Q: The target is the oxytetracycline polyketide synthase acyl carrier protein from Actinomycetes: MTTRELLSLDDLRRILREAAGDDDTVDIDGDILDTPFVELGFDSLAILETVSRVSREFSVALPDEVVERCDTPRAFLEDVNRTLTGV

The starting design is a 63-residue minibinder: NSNEEDLAISEDEIKKLEKAIDRVFKRAGGDEDEIDEIKRRLRNSKDPYLREAFRIYLEKKKQ

The two are predicted to dock like this:
């Protein structure tokens, strides 16, 4: 079992806030796991910024199609954590 | 060991970001207004890795 820190929903919320900048209309403090990123107010470029930040913070190489494939925070967390654990 | 992995991740990360940038532009589907907006946001991104990846992406397109 790895002791590496996994990407949590709270980690993702923090990073999404940073990627959104000063846009205070984004509400990600609630139950967002199954809400598509588009409905949360994040476009493809904001997700790309998020992927870039996650890749650096967690030292993980993410596939280039993550922007297309991961519609929801749940899908994103699962994909990233699968990569982190090597399974 | 950590230094070597960090350097390799940085270069590999930039290459992956270049590919992701290409996918974002392809999703725009030739819409010039959307393309211009994407260019502006990437050029002004606060993420230096995205800025560098975009610069390299543009240089490769000119060749």
């Amino acid at each position: 079992m790895t002791t590496r820190e996994l990407l949590s929903l709270d980690d993702l919320r923090r990073i999404l806030r940073e990627a959104a900048g000063d846009d205070d209309t984004v509400d990600i403090d609630g139950d967002i796991l199954d809400t598509p990123f588009v409905e949360l107010g994040f476009d493809s470029l904001a997700i790309l910024e998020t992927v870039s930040r996650v890749s650096r913070e967690f030292s993980v190489a993410l596939p280039d199609e993550v922007v297309e494939r991961c519609d929801t925070p749940r899908a994103f967390l699962e994909d990233v954590n699968r990569t982190l654990t090597g399974v | 060991n950590s230094n070597e992995e960090d350097l390799a991740i940085s270069e590999d990360e930039i290459k992956k970001l270049e590919k992701a940038i290409d996918r974002v532009f392809k999703r725009a589907g030739g819409d010039e207004d959307e393309i211009d907006e994407i260019k502006r946001r990437l050029r002004n991104s606060k993420d230096p890795y995205l800025r560098e990846a975009f610069r390299i992406y543009l240089e490769k397109k000119k060749q």

How does it sit on the target?

A: Every structure and binding outcome here is computed, not measured. The binder's first helix makes many of the contacts: Leu17, Ala20 and Val24 rest against target Ser52, Leu48 and Ser44, while Arg23 forms a salt bridge with target Glu68. From the second helix, Arg41 pairs with target Asp43 and joins Leu42 against target Leu45. From the third, Tyr49 leans on target Arg56. Residues are the binder's unless marked as the target's.

Q: Should Val24Ile/Tyr49Asp be avoided?

A: No, it greatly boosts predicted binding and becomes the working design. Val24 reaches only target Ser44, whereas isoleucine, one carbon larger, also reaches the hydrophobic target Leu45 and Leu48. Asp49 replaces tyrosine's packing against target Arg56 with a salt bridge. Either edit, or both, could account for the gain.

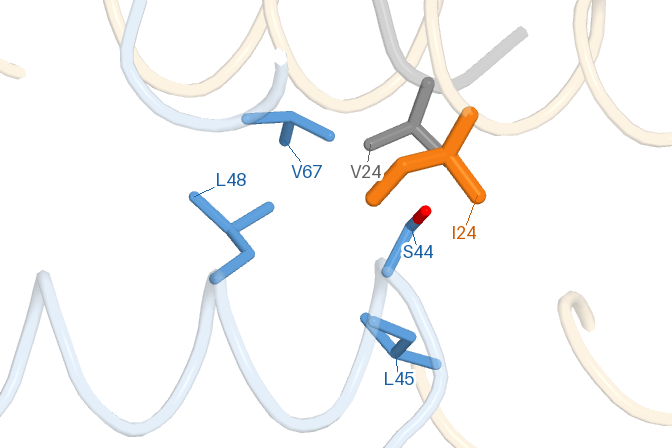
Val24Ile beside target Ser44, Leu45 and Leu48, with the old side chain gray, the new one orange and target residues blue. Throughout, dashed lines are the polar contacts of just the one model drawn; only those that persist from model to model count as bonds in the text.

Q: Is Leu17Val/Arg41His deleterious to binding?

A: Yes, severely so in the prediction, which finds no reliable placement for the variant. In the working design, Leu17 touches target Leu62 and Arg41 pairs with target Asp43. Both replacements are shorter, and histidine is mostly uncharged, so those contacts may be hard to keep.

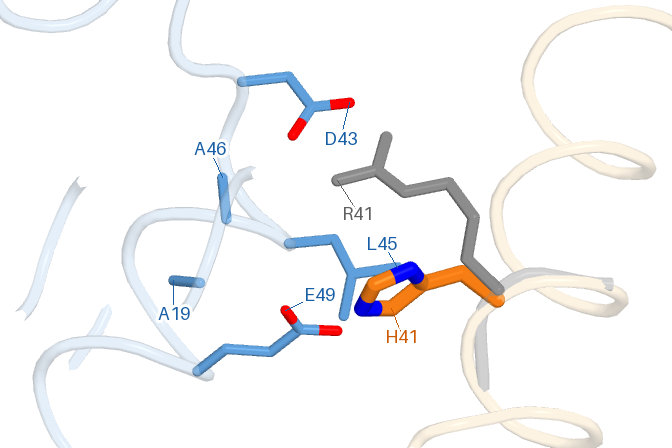
Arg41His near target Asp43 and Leu45, with the variant overlaid on the earlier pose.

Q: Estimate whether Lys16Arg/Ile24Phe improves, impairs or maintains binding.

A: It likely impairs binding greatly, leaving the binder's position uncertain. Lys16, on the first helix, normally engages target Leu62 and Asp64, while Ile24 fits against target Leu45 and Leu48. A phenyl ring may be too bulky there, though the two edits cannot be separated.

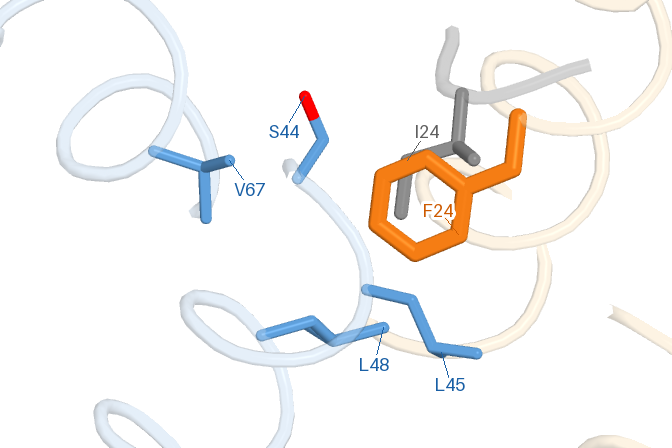
Ile24Phe with target Ser44, Leu45, Leu48 and Val67.

Q: Does Leu17Asn/Leu42Gln improve binding, or is it a liability?

A: It's a predicted liability, and the binder sits differently. Position 17 moves from target Leu62 to target Leu45, while position 42 leaves target Leu45 and only grazes target Leu48. Polar amides probably substitute poorly for leucines against this hydrophobic surface.

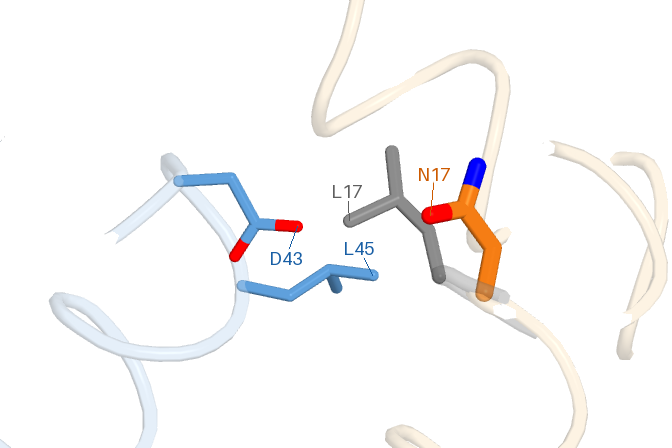
Leu17Asn near target Asp43 and Leu45, with the old binder overlaid on the new pose.

Q: Any binding penalty from Ala20Val/Arg41Tyr?

A: Yes, a large predicted penalty, with no dependable model of the complex. Ala20 lies against target Leu48 and Val66, where branched valine might crowd the fit. Tyrosine also lacks the positive charge that pairs Arg41 with target Asp43.

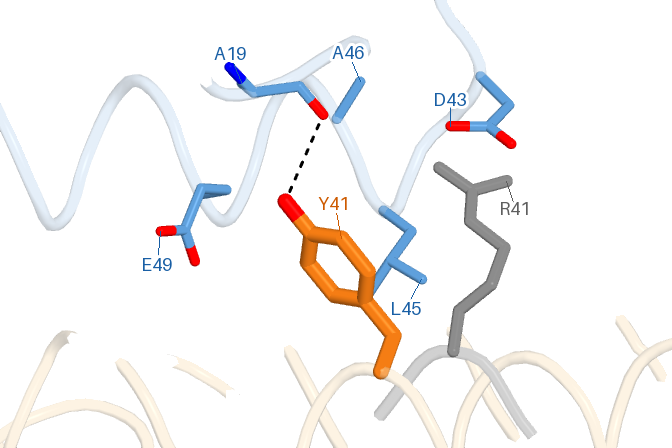
Arg41Tyr with target Asp43, Leu45 and Glu49.

Q: Should Ile21Glu/Arg27Val be avoided?

A: Yes, predicted binding drops sharply, and no convincing arrangement emerges. In the working design, these first-helix residues only brush target Leu48 and Ser44 respectively, so the contacts explain little. A charge at position 21 might disturb nearby hydrophobic packing.

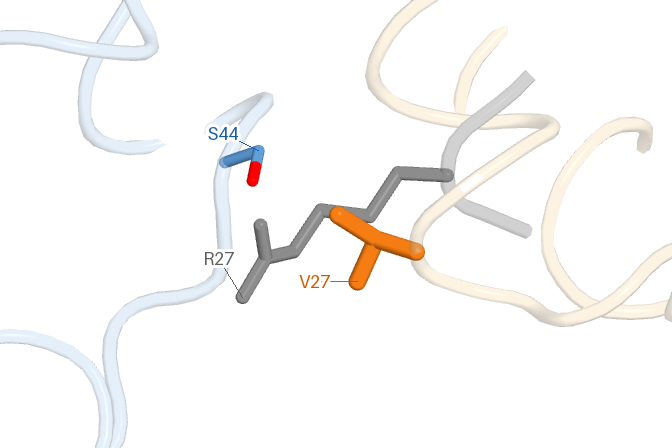
Arg27Val near target Ser44, with the variant overlaid on the earlier pose.

Q: Is Glu13Ile/Leu50Val deleterious to binding?

A: No, it is predicted to be advantageous, and both edits join the working design. On the first helix, Glu13 hydrogen-bonds to the backbone of target Leu62; Ile13 instead nestles against target Ser55, Val60 and Ala61, a patch that plausibly suits a nonpolar side chain. On the third helix, Val50 keeps leucine's contact with target Glu49 but loses target Leu48. Ile9 and Ser10 also gain contacts with target Ser59 and Arg56.

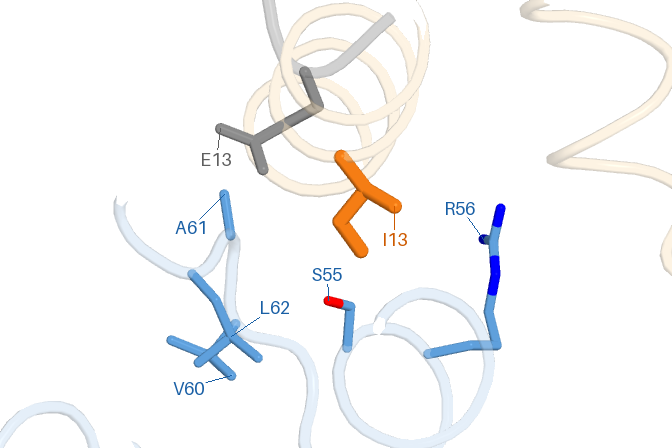
Glu13Ile among target Ser55, Arg56, Val60, Ala61 and Leu62.

Q: Would you expect Lys19Arg/Arg27Lys to improve, impair or maintain binding?

A: It likely improves binding, and both first-helix edits are carried forward. Lys19 only skims target Asp64, whereas arginine settles against it, perhaps helped by its broad, positively charged tip. Arg23 now meets that aspartate too. Lys27 lightly touches target Ser44, where Arg27 has no consistent partner.

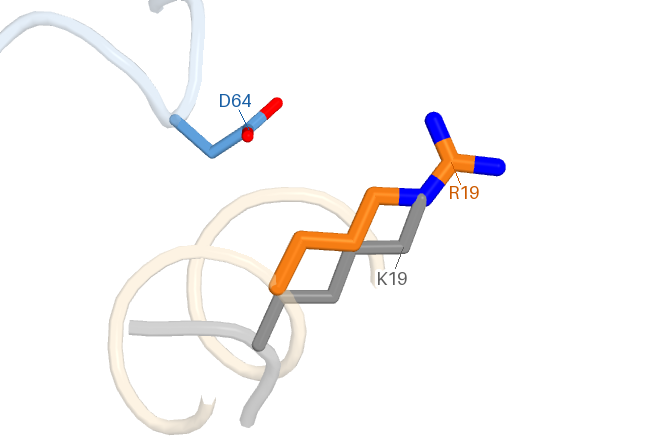
Lys19Arg beside target Asp64.

Q: Is Ile24Leu/Leu42Arg an improvement or a liability?

A: It's a major liability in the model. Leu24 keeps target Leu45 but loses target Ser44 and Leu48, suggesting that shape matters even at equal size. Arg42 gives up leucine's hydrophobic contact with target Leu45 and finds no stable replacement.

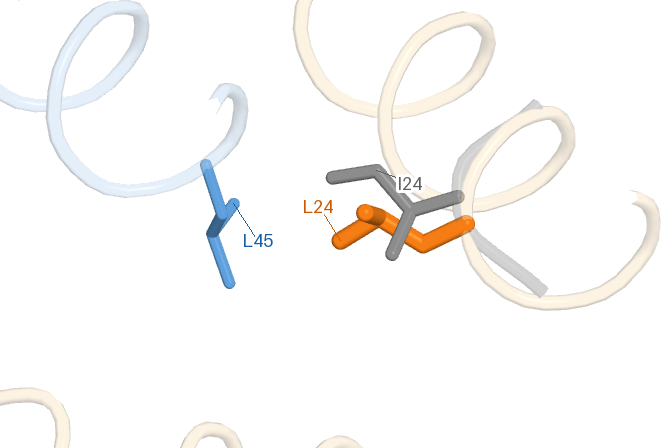
Ile24Leu near target Leu45, with the old binder overlaid on the new pose.

Q: Any binding penalty from Lys16Ser/Ala20Met?

A: None is predicted, and no bonus either, so the working design stays. Ser16 trades lysine's packing against target Leu62 for a hydrogen bond to its backbone. Met20 keeps alanine's contacts with target Asp64 and Val67 and adds target Leu48, Val51 and Leu62. The extra contact may add little, or the edits may offset each other.

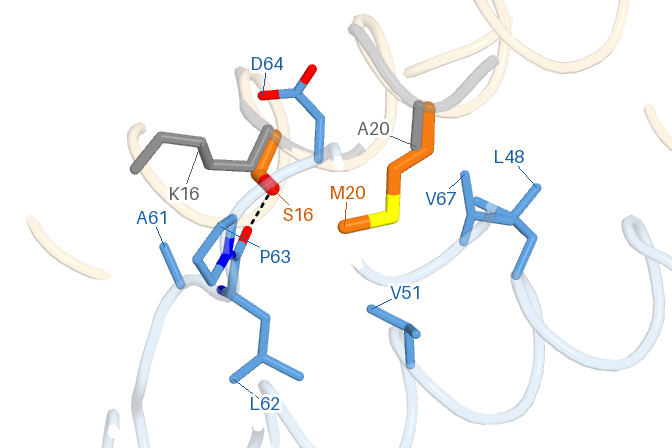
Lys16Ser/Ala20Met with target Leu48, Val51, Leu62, Asp64 and Val67.

Q: Should Ile21Leu/Asp49Glu be avoided?

A: Yes, computed binding falls steeply. Position 21 still touches target Leu48 and position 49 still pairs with target Arg56, so their own contacts don't explain it. Elsewhere, Ser10 and Ile13 lose target Arg56, and Ile13 loses target Val60, hinting that these conservative edits shift the fit.

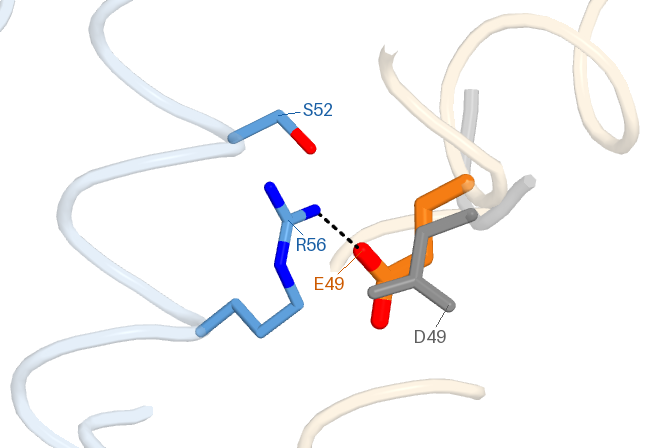
Asp49Glu with target Ser52 and Arg56.

Q: Is Ile13Ser/Lys16Thr deleterious to binding?

A: Yes, it is predicted to be deleterious. Ser13 scarcely reaches target Ser55, Val60 and Ala61, which isoleucine covers, and loses target Arg56. Thr16 swaps packing against target Leu62 for a hydrogen bond to its backbone and touches target Asp64. The lost nonpolar bulk at 13 seems the likelier cause.

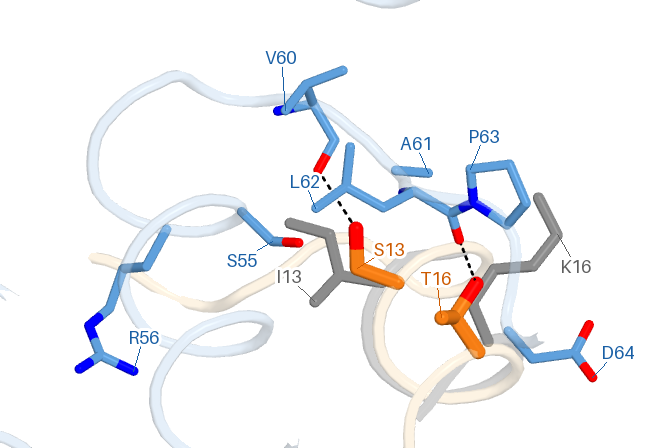
Ile13Ser/Lys16Thr with target Ser55, Val60, Ala61, Leu62 and Asp64.

Q: Estimate whether Arg19Glu/Arg41Met improves, impairs or maintains binding.

A: It likely impairs binding severely. Glu19 still touches target Asp64, but now brings two negative charges together. Met41 preserves the contact with target Leu45 while giving up the salt bridge to target Asp43. Either charge change could contribute.

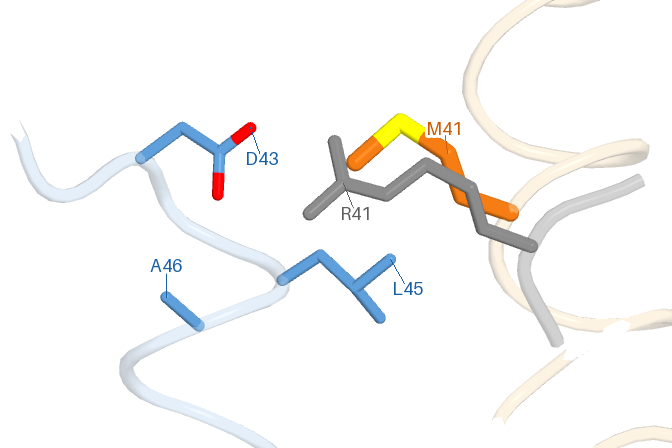
Arg41Met with target Asp43, Leu45 and Ala46.

Q: Does Asp12Leu/Arg19Asp improve binding, or is it a liability?

A: Neither; it's predicted to be neutral and is not kept. First-helix position 12 touches target Ala61 with either side chain. Asp19 stays against target Asp64 despite their matching charges. Since an acid can be tolerated here, losing Arg41 looks the likelier problem in the previous variant, although Leu12 could be masking a cost.

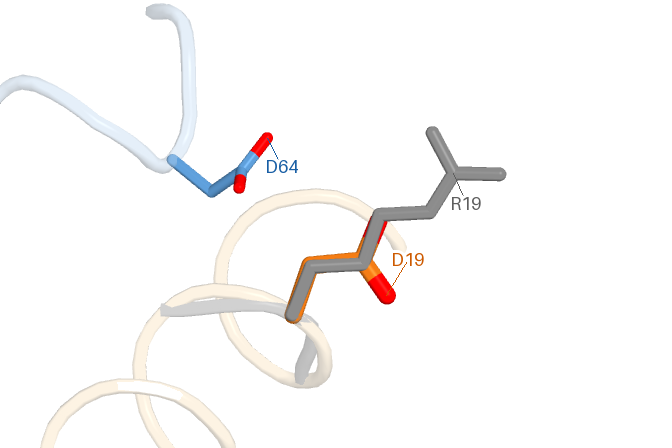
Arg19Asp beside target Asp64.

Q: Any binding penalty from Lys16Arg/Leu42Phe?

A: Yes, a penalty is predicted. Arg16 retains target Leu62 and adds a hydrogen bond to its backbone, contact with target Ala61 and a salt bridge to target Asp64. Phe42 keeps target Leu45 and adds target Leu48. These gains leave the decline unexplained, though Ile13 does lose target Arg56.

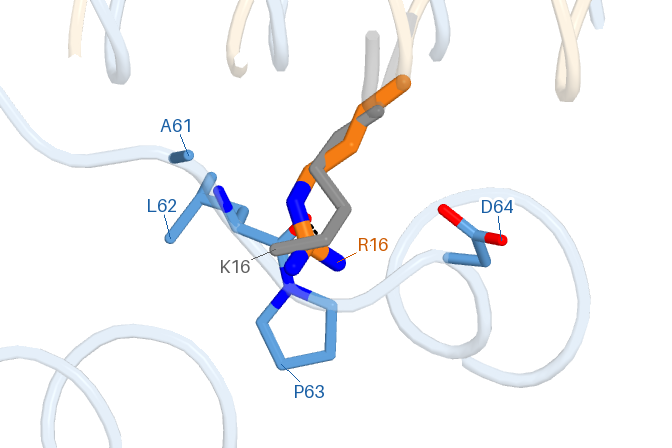
Lys16Arg with target Ala61, Leu62, Pro63 and Asp64.

Q: Should Ile24Val/Ser45Asp be avoided?

A: Yes, modelled binding drops greatly. Returning to valine loses target Leu45 and Leu48, leaving only target Ser44. In a binder loop, Asp45 replaces serine's hydrogen bond to target Glu49 with a close approach of two acids. Both lost packing and repulsion may contribute.

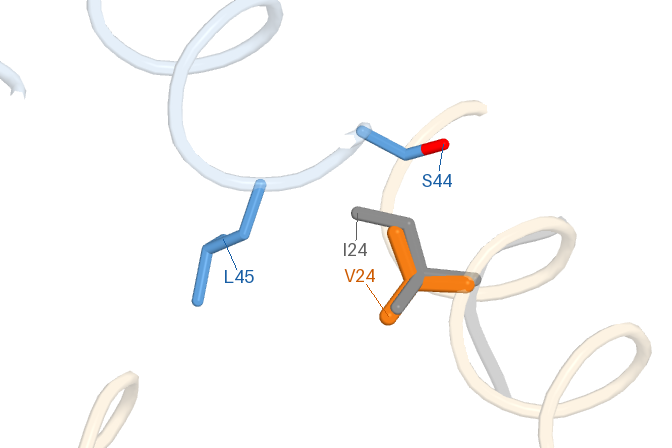
Ile24Val near target Ser44 and Leu45, with the old binder overlaid on the new pose.

Q: Is Lys16Ala/Leu17Ile deleterious to binding?

A: No, it is neutral in the prediction, and the working design is unchanged. Ala16 only grazes target Ala61, Leu62 and Asp64, where lysine rests against target Leu62. Ile17 keeps target Ser52 and adds target Leu48. Lysine may be dispensable, or isoleucine may compensate.

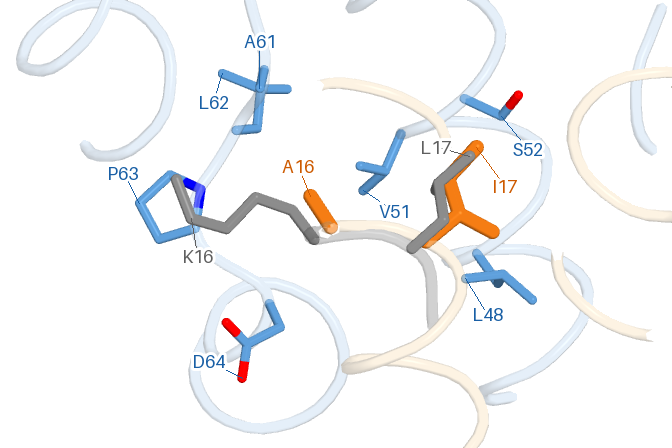
Lys16Ala/Leu17Ile with target Leu48, Ser52, Leu62 and Asp64.

Q: Which design is best overall?

A: The one carrying Glu13Ile/Lys19Arg/Val24Ile/Arg27Lys/Tyr49Asp/Leu50Val. It is predicted to bind far better than the start, with a confidently modelled interface.

Its sequence is: NSNEEDLAISEDIIKKLERAIDRIFKKAGGDEDEIDEIKRRLRNSKDPDVREAFRIYLEKKKQ

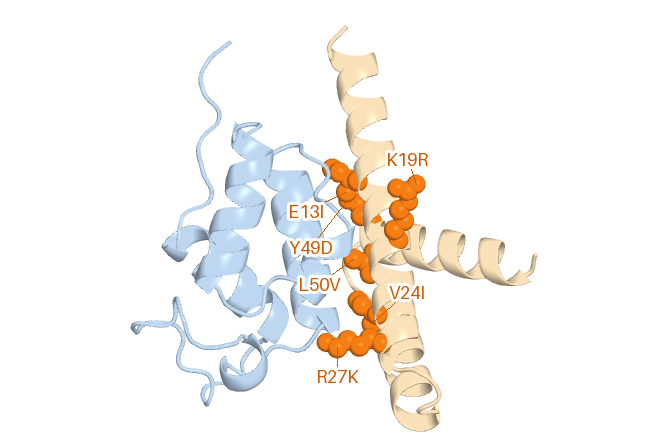
The final complex, with the target pale blue, the binder pale orange and side chains that differ from the start as orange spheres.

Q: What does this target want from a binder?

A: The edits come in pairs, so individual preferences are inferences. The predictions favor two nonpolar anchors on the first helix: Ile13 against target Ser55, Arg56, Val60 and Ala61, and Ile24 against target Leu45 and Leu48, supported by Ile21, Ile38 and Leu42. Around these, they favor complementary polar partners: Arg41 for target Asp43, Asp49 for target Arg56, Ser45 for target Glu49, and Arg23 for target Asp64, Glu65 and Glu68. Positions 12, 16 and 19 appear more forgiving.

They argue against replacing Arg41, reshaping Ile24, putting polar side chains at 13, 17, 21 or 42, or placing an acid at 45. Added contacts alone do not ensure better predicted binding, so the advice they support is to preserve the fit of the hydrophobic anchors and the charge pairs around them.